# Mutations in a minibinder designed against TtcA

Target, the tRNA 2-thiocytidine biosynthesis protein TtcA from Fretibacterium (possibly one domain of it): MSEPGALWGEPLCRALRRRVGRALGRYSMIAEGDRVVVGLSGGKDSLLLLHALSDLRRRSPVRFDLAACTVALTGMDVSLLRDYCAVRDVPYTALEHPMMEIIESRGERSPCSFCANMRRGLLSSWARDNGFNRLALGHSLDDAVETFFMNLFRAGRARSFQPVAHMTRTDITVIRPLVASPEAAIVDEVRRLGLPVLETVCPFAGGTERQRVKELLEGLRRDVADLFGNVVNALENLSDVDRWTSAAGDETTEDVR

Starting minibinder, 63 residues: MDDDYVDPYDDNDEAREVWRRYPGRERGRLLDEDRRRGQERHEAHLQSERGQATHRLWQRFYE

Structure prediction before any mutation:
């Protein structure tokens, strides 16, 4: 029987360290002297992200400050996250906020997207007020591909989130260091290290749309070699010459259906 | 299809409201305008001496 936390001090496995380091370099996410805060939700991705960045901070020639911040729902017990951050030698802050009460009172038709947006805003404002210039979020390769297809299927747009994105109101740069990391590798490493993933129950748990896309893509991957890599290549190689050019704007785009 | 979909990962402060209020191509134009400003900032960084040095340092480190 292993004790909880026995492996929290271990380095990130080499395979993921290479993928994260490559993403940091490819998109120039963290420069000398940057002050980075991780949005630590307590989910597997955010914990793996913090583990990876704390590991790389110790080993990297690029010097940067690292902290973690949780937007804590009312009554949320963050003690395991605080203990984990102490083991990784990362300063930790929990911001208690009545986010769920606000979402419930507004009757939002897309509560999960509203929740994600509010959380980013609160984190970025806190980051600005505390002298950070980077907000790191734990979005994986799978998330990027799933988001691409969700936008394609539901909005008719060939886009996904950016590996590096600027939030204009707070002047904070969002970075996604796990964007080249497969979810399966993240899950395996989280399990190997015994990271303290919190059980979070969202009353608006409407992740069924993302889950449906995930299941569809699992099927497609069996038949299409390097599906995810091809999506990333498409996102990096968008070409104006392949765009369908039409007369007089978009008056007839609905007729194509 | 229903225009209720809102991309939860669009980082622009105004993007959620644009996703909700504007149909089709106008929504696309507004989102592209705002994203373009952020892209220009990041591209300037990538082309700068600091950005180039950062890329080379990370590249060397994880090889």
């Amino acid at each position: 029987m292993s004790e909880p936390g026995a492996l929290w001090g271990e380095p990130l496995c080499r395979a993921l360290r290479r993928r994260v380091g490559r993403a940091l370099g490819r998109y120039s996410m963290i420069a000398e002297g940057d002050r980075v805060v991780v949005g630590l939700s307590g989910g597997k991705d955010s914990l793996l992200l913090l583990h990876a960045l704390s590991d790389l901070r110790r080993r990297s020639p690029v010097r940067f400050d690292l902290a973690a911040c949780t937007v804590a729902l009312t009554g949320m017990d963050v003690s395991l996250l605080r203990d984990y951050c102490a083991v990784r030698d990362v300063p930790y802050t929990a911001l208690e906020h009545p986010m769920m009460e606000i979402i419930e009172s507004r009757g939002e038709r897309s509560p999960c997207s509203f929740c994600a947006n509010m959380r980013r805003g609160l984190l970025s404002s806190w980051a600005r007020d505390n002298g950070f210039n980077r907000l790191a979020l734990g979005h994986s390769l799978d998330d990027a591909v799933e988001t691409f297809f969700m936008n394609l299927f539901r909005a008719g747009r060939a886009r996904s989130f950016q590996p590096v994105a600027h939030m204009t109101r707070t002047d904070i740069t969002v970075i996604r260091p796990l964007v080249a990391s497969p979810e399966a590798a993240i899950v395996d490493e989280v399990r190997r290290l015994g990271l303290p993933v919190l059980e979070t129950v969202c009353p608006f748990a409407g992740g069924t749309e993302r889950q449906r896309v995930k299941e569809l893509l699992e099927g497609l991957r069996r038949d299409v070699a390097d599906l995810f890599g091809n999506v990333v290549n498409a996102l990096e190689n968008l070409s104006d010459v392949d765009r369908w050019t039409s007369a007089a704007g978009d008056e007839t785009t609905e007729d194509v259906r | 299809m229903d225009d209720d979909y809102v991309d939860p990962y669009d980082d622009n402060d105004e993007a959620r409201e644009v996703w909700r209020r504007y149909p089709g191509r106008e929504r696309g134009r507004l989102l592209d305008e705002d994203r373009r400003r952020g892209q220009e900032r990041h591209e300037a960084h990538l082309q700068s001496e600091r950005g180039q040095a950062t890329h080379r340092l990370w590249q060397r480190f994880y090889e």

Every structure and binding outcome described here was predicted by computation, and none was measured.

The starting binder consisted of an N-terminal loop and three helices. Aspartates in the loop paired with target arginines, including Arg120, Arg169 and Arg176, and helix 1 lay near target Glu108 and Phe114. Helix 2 followed the target from Arg157 to Asp171. Helix 3 set its aromatic side chains against a patch that included target Gly21, Leu24, Leu56, Val62 and Phe64. Each candidate was made from the working design, the best sequence up to that point, and compared with it.

## Arg35Val

Arg35Val, in helix 2, weakened predicted binding and was not kept. Although close to the like charge of target Arg159, the arginine had hydrogen-bonded to the backbone of target Ser160 and rested against Gln162. A valine side chain is short and cannot make that bond, which may explain the loss, but the candidate could not be placed reliably on the target.

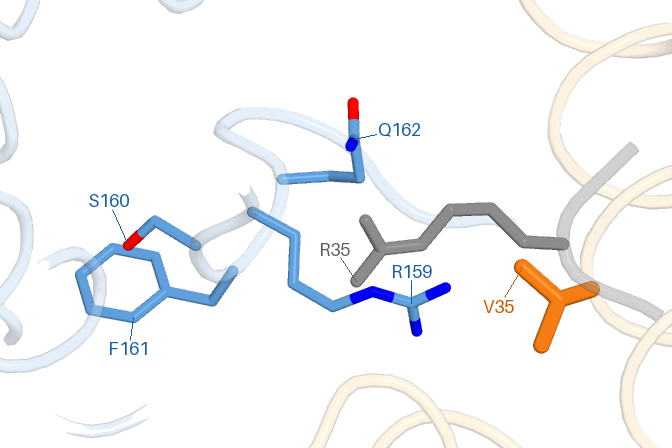
Arg35Val, with the old side chain in gray, the new one in orange and target Arg159, Ser160, Phe161 and Gln162 in blue. In every panel, a dashed line is a polar contact in that particular model; the text follows the consensus of the predictions, so the two can differ.

## Tyr9Gln and Arg35Glu

Combining Tyr9Gln in the loop with Arg35Glu gave weaker predicted binding, so the starting sequence remained the working design. Binder Tyr9 had contacted target His139, Thr147, Phe161 and Arg210. The pair removed both this aromatic ring and the side chain that donated a hydrogen bond to target Ser160. The candidate's placement was uncertain, and the effects of the two mutations could not be separated.

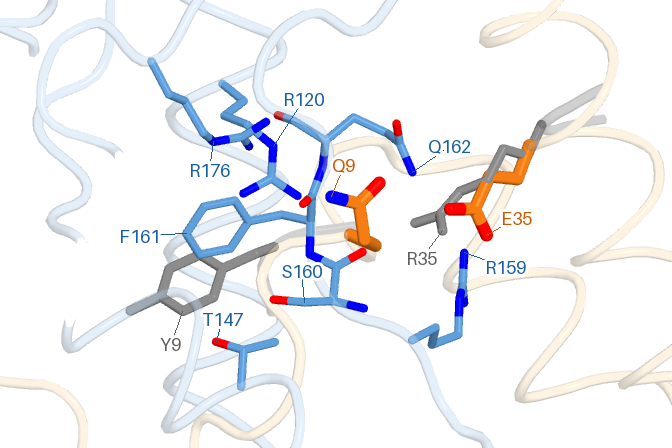
Tyr9Gln and Arg35Glu laid onto the earlier design's pose, near target Thr147, Arg159, Ser160 and Phe161.

## Gly38Ser

With Gly38Ser in helix 2, predicted binding was stronger, and this candidate became the working design. Glycine had only grazed target His166, whereas serine sat against it and hydrogen-bonded to its backbone. Neighboring binder Gln39 also gained a hydrogen bond to target Gln162. A small hydroxyl-bearing side chain probably suited this close approach because it could reach the target strand without crowding it.

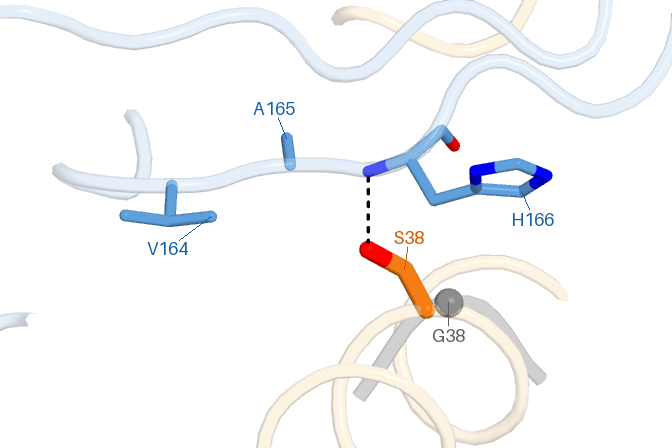
Gly38Ser beside target Val164, Ala165 and His166.

## Arg16Pro

Arg16Pro, in helix 1, left predicted binding about the same and was not adopted. Arginine had formed a salt bridge with target Glu108 and touched Phe114 and Asn117, while lying near the positive Arg106. Proline contacted target Phe114 and Met118. Elsewhere, the binder loop gained contacts with target Met167 and Arg169, while binder Tyr5 and Gln39 lost hydrogen bonds. These gains and losses may have offset one another.

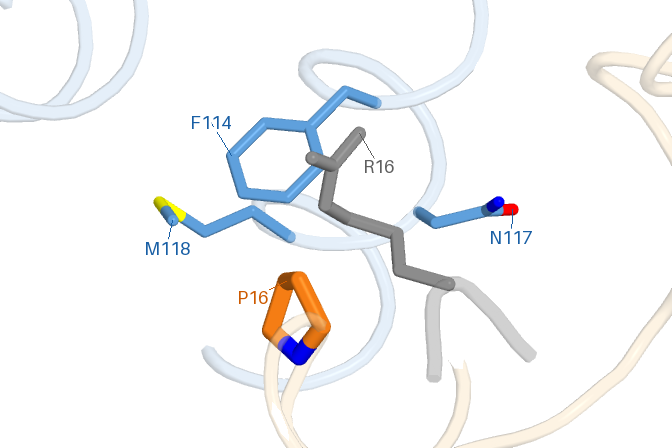
Arg16Pro, with the old binder laid onto the new pose, near target Phe114, Asn117 and Met118.

## Tyr5Leu

Predicted binding was essentially unchanged by the loop mutation Tyr5Leu, and tyrosine was retained. It had lain against target Met150, Asn151, Arg154 and Ala155 and hydrogen-bonded to Asn151, whereas leucine merely brushed target Ser110. Binder Met1 and Asp2 lost contacts too, suggesting that this end of the loop contributed less than its contacts implied.

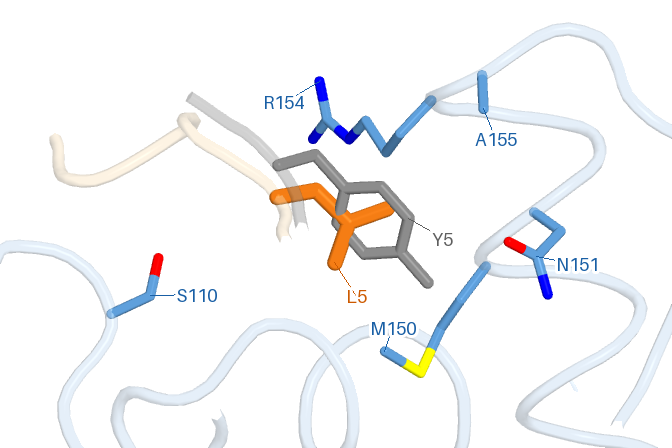
Tyr5Leu with target Ser110, Met150, Asn151, Arg154 and Ala155.

## Arg25Met

The helix 2 mutation Arg25Met made no appreciable difference to predicted binding and was set aside. Arginine had only skimmed target residues Ser246 to Gly249, and methionine made similarly marginal contact with target Glu251. The position appeared too peripheral for its charge to matter much.

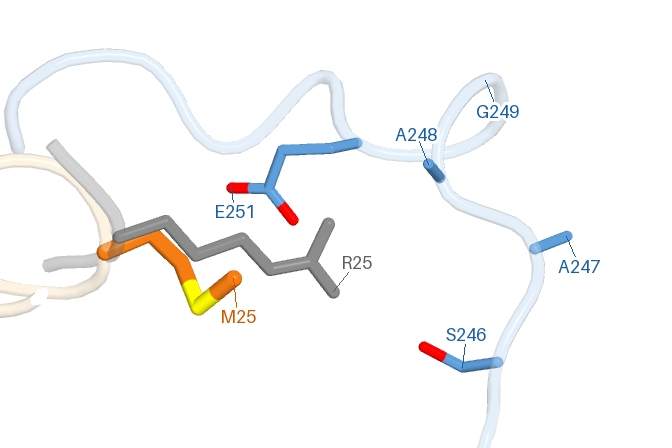
Arg25Met near target Ser246 to Gly249 and Glu251.

## Gly28Arg and Thr54Ala

Together, Gly28Arg in helix 2 and Thr54Ala in helix 3 strengthened predicted binding, and both were carried forward. The new arginine lay against target Arg157, which glycine had scarcely reached. Arginines can stack despite their like charges, especially with an acidic residue nearby. Alanine preserved threonine's contacts with target Ser28 and Ala31.

Along helix 2, binder Asp32 gained a salt bridge to target Arg159 and binder Asp34 a hydrogen bond to target Thr168, while binder Tyr5 and Trp19 lost contacts. Closer seating of helix 2 and alanine's preference for helices were both plausible causes, but neither mutation was tested alone.

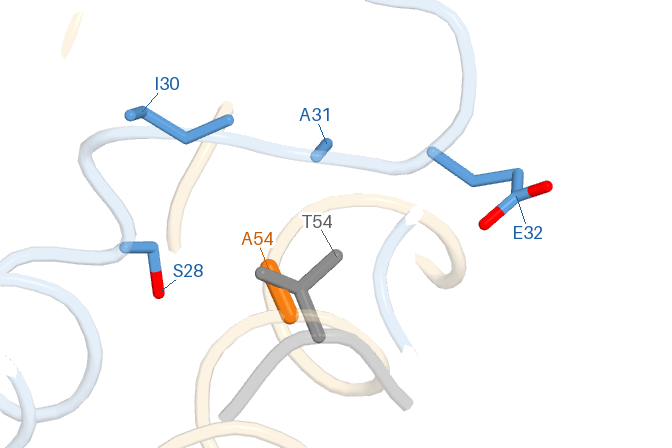
Thr54Ala beside target Ser28, Ile30, Ala31 and Glu32.

## Arg16Pro in the Arg28/Ala54 background

In this background, Arg16Pro again gave comparable predicted binding and was not kept. Proline maintained contact with target Phe114, exchanged Asn117 for Met118 and removed a positive charge near Arg106. The backbones of binder Asn12 and Asp13 gained hydrogen bonds to target Arg120 and Arg169, respectively. Proline often disrupts helices, but may have been tolerated because it sat near the start of helix 1.

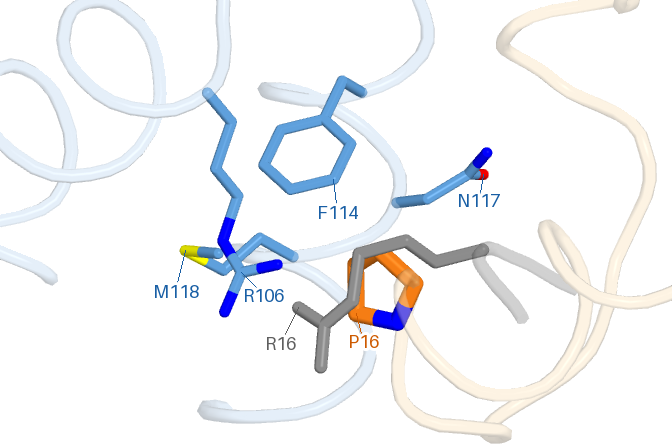
Arg16Pro with target Arg106, Phe114, Asn117 and Met118.

## Ala54Gln and Tyr62Ile

The helix 3 pair Ala54Gln and Tyr62Ile made predicted binding much weaker, and both were discarded. Where alanine had simply touched target Ser28 and Ala31, glutamine added hydrogen bonds to Ser28 and the Ile30 backbone. Binder Tyr62 had covered target Arg17, Arg18, Gly21 and Leu56; isoleucine contacted Gly21 and Arg22 and bonded to Arg18 through its own backbone.

Nearby, binder His45 lost its hydrogen bond to the backbone of target Ser28, and binder Arg50 its salt bridge to target Asp34. The new bonds may therefore have come at the expense of the fit around helix 3, although this candidate could not show which mutation was responsible.

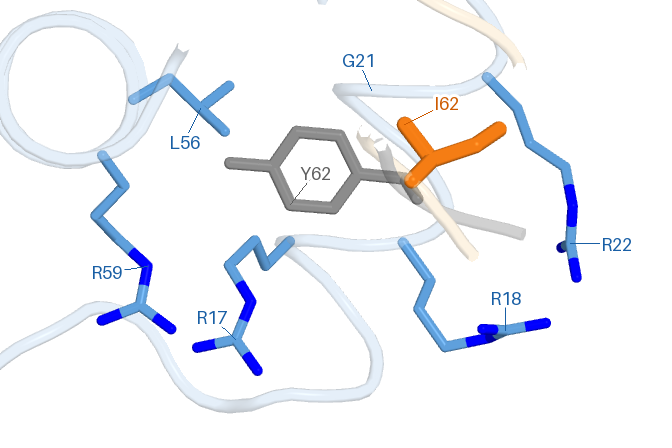
Tyr62Ile among target Arg17, Arg18, Gly21, Arg22 and Leu56.

## Asp10Glu and Arg50Lys

Predicted binding held steady with Asp10Glu in the loop and Arg50Lys in helix 3, and neither was adopted. Both mutations conserved charge. Binder residue 10 bonded to target Arg120 through its backbone with either side chain. Lysine kept the salt bridge to target Asp34 and the contact with Ala31, but lacked arginine's hydrogen bond to the backbone of target Glu32, which seemed dispensable.

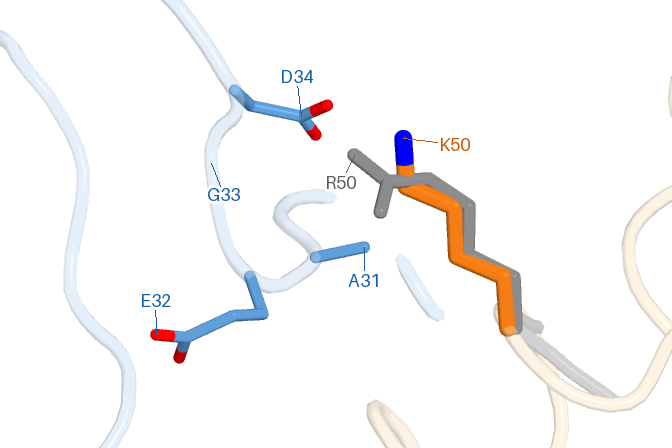
Arg50Lys beside target Ala31, Glu32, Gly33 and Asp34.

## Tyr9Phe and Asp13Ser

A candidate carrying the loop mutations Tyr9Phe and Asp13Ser was predicted to bind about as well as the working design and did not replace it. Phenylalanine retained the contacts with target His139, Thr147 and Phe161 and added Arg210, suggesting little need for the tyrosine hydroxyl. Binder Asp13 had formed a salt bridge with target Arg169 and bonded to the backbones of Arg169 and Thr170. Serine offered only a hydrogen bond to Arg169, with no evident net cost in this pairing.

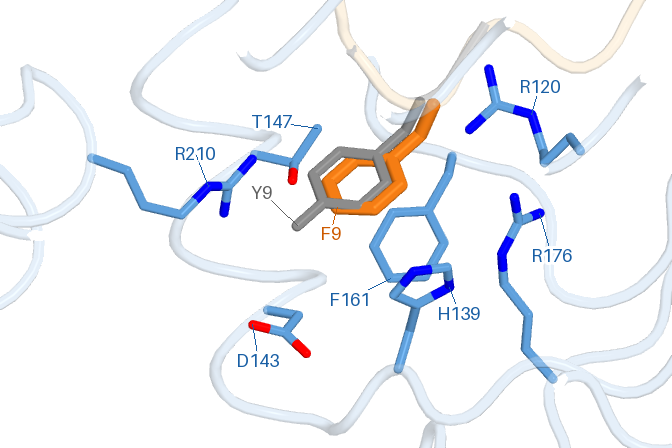
Tyr9Phe among target His139, Thr147, Phe161 and Arg210.

## Arg35Glu and Arg37Ala

Arg35Glu with Arg37Ala, both in helix 2, led to weaker predicted binding and was rejected. Glutamate formed a salt bridge with target Arg159, but the bond to the Ser160 backbone and the contact with Gln162 disappeared. Binder Asp32 also lost its own bridge to Arg159, and binder Asp34 its bond to target Thr168. Binder residue 37 hardly reached Thr168 in either form.

Arg35Glu was not tested alone, but the result agreed with the earlier mutations at this position. Arginine's reach and hydrogen bonding probably mattered more than matching the nearest charge.

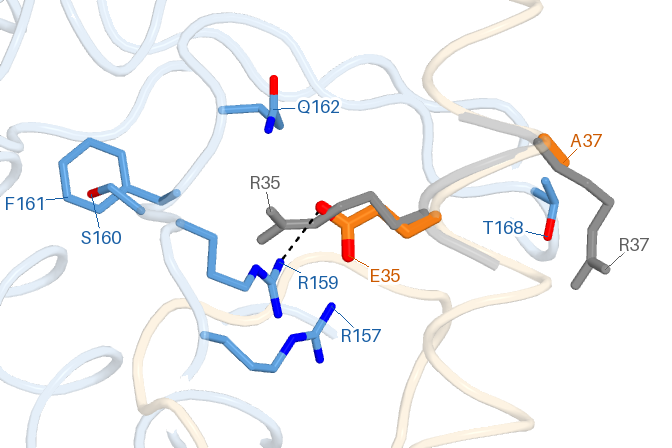
Arg35Glu and Arg37Ala with target Arg159, Ser160, Gln162 and Thr168.

## Arg16Glu and Tyr62Ile

Pairing Arg16Glu in helix 1 with Tyr62Ile in helix 3 produced no clear change in predicted binding, and the working design stood. Glutamate replaced the like-charge approach to target Arg106 with a salt bridge and still touched Phe114. Isoleucine contacted target Arg18 and Gly21, while binder Phe61 took over the contact with target Leu56. This pointed to Ala54Gln, or its combination with Tyr62Ile, as the source of the earlier large loss, although Arg16Glu could have masked a cost here.

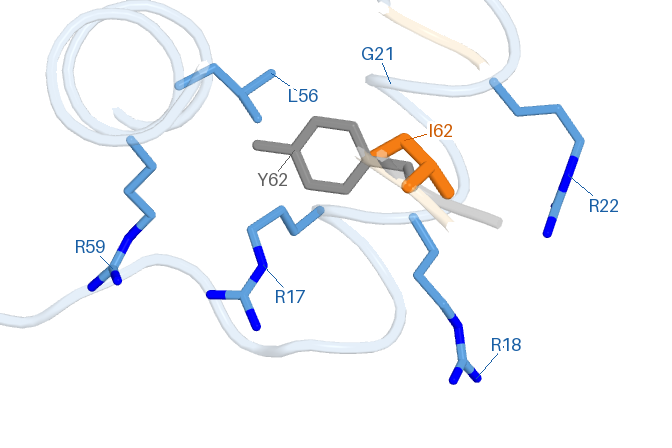
Tyr62Ile near target Arg17, Arg18, Gly21 and Leu56.

## Asp34Leu

Predicted binding became stronger with Asp34Leu in helix 2, which entered the working design. The binder's aspartate had hydrogen-bonded to target Thr168, whereas leucine made only glancing contact, so the local contacts did not explain the gain.

Binder Asn12 and Asp13 now hydrogen-bonded to Thr168 instead, and binder Asp2 switched its salt bridge from target Arg154 to Arg109. Leucine may have left Thr168 free for the loop, or stabilized helix 2, since it favors helices more than aspartate does.

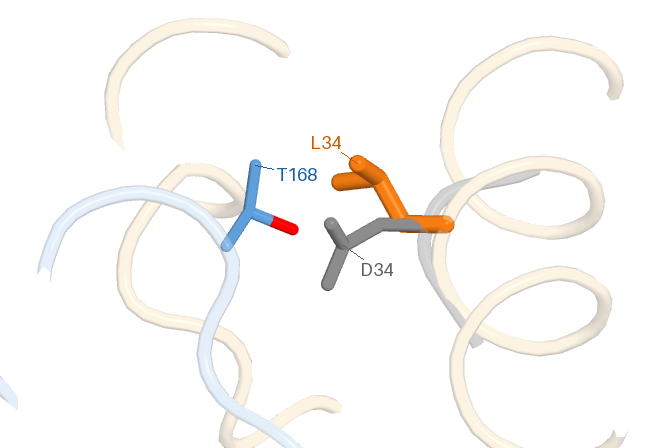
Asp34Leu beside target Thr168.

## Arg41Gln

Arg41Gln, in helix 2, neither strengthened nor weakened predicted binding appreciably, and arginine stayed. Glutamine gave up the salt bridge to target Asp171, but remained against target His166 and added a hydrogen bond to it. The exchange appeared roughly even.

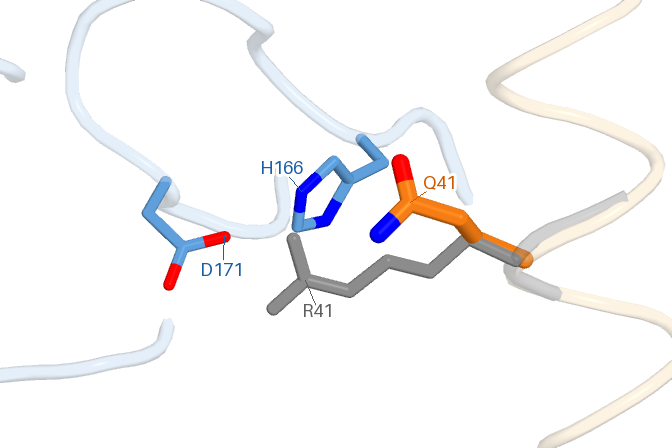
Arg41Gln with target His166 and Asp171.

## Arg16Glu

On its own, Arg16Glu gave similar predicted binding and was not carried forward. Arginine had bridged to target Glu108 and contacted Phe114 while lying close to Arg106. Glutamate only grazed Phe114 and this time formed no salt bridge. With target charges of both signs nearby, the site seemed to have little preference for either.

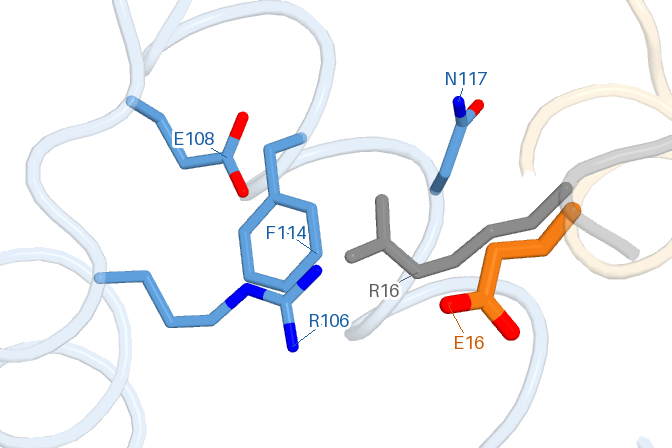
Arg16Glu near target Arg106, Glu108, Phe114 and Asn117.

## Tyr5Ile

The loop mutation Tyr5Ile left predicted binding much as it was and was not kept. In this working design, tyrosine had no consistent contact with the target, and isoleucine only brushed target Ser110 and Arg154. Binder Arg16 lost its salt bridge to target Glu108 without evident cost. As with leucine, the result suggested a minor role for position 5.

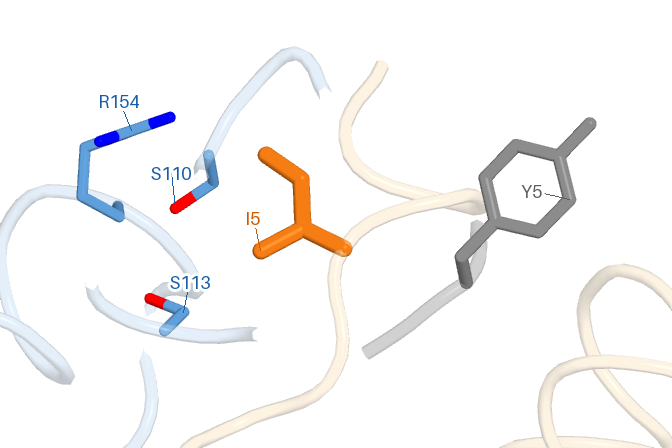
Tyr5Ile, with the old binder laid onto the new pose, near target Ser110, Ser113 and Arg154.

## Gly28Arg, Asp34Leu, Gly38Ser and Thr54Ala combined

The best design carried these four mutations, and its predicted binding was much stronger than that of the starting sequence. Its interface was modelled with confidence.

Final sequence: MDDDYVDPYDDNDEAREVWRRYPGRERRRLLDELRRRSQERHEAHLQSERGQAAHRLWQRFYE

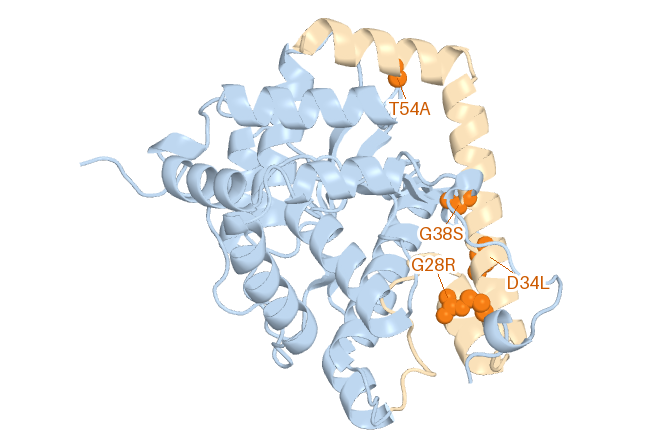
The whole final complex, with the target in pale blue, the binder in pale orange and the side chains that differ from the start as orange spheres.

Along binder helix 2, the predictions favored arginine at position 35 to reach the backbone of target Ser160, and a small hydrogen-bonding serine at 38 against target His166. They preferred leucine to aspartate at 34. Arginine at 28 and alanine at 54 were favored as a pair, with binder Asp32 bridging target Arg157 and Arg159.

The rest of the modelled interface rested largely on positions that were not mutated individually. Acidic binder residues Asp11, Asp13 and Glu14 met target Arg176 and Arg169, and an aromatic ring at position 9 lay against target Thr147. In helix 3, the large hydrophobic side chains of Leu57, Trp58 and Phe61 covered the patch around target Leu24, Pro61, Val62 and Phe64.

Binder positions 5, 16, 25 and 41 tolerated the mutations tried but gained nothing from them. The predictions argued against replacing Arg35, even with a residue of apparently complementary charge, and most strongly against combining a larger, polar glutamine at 54 with isoleucine at 62.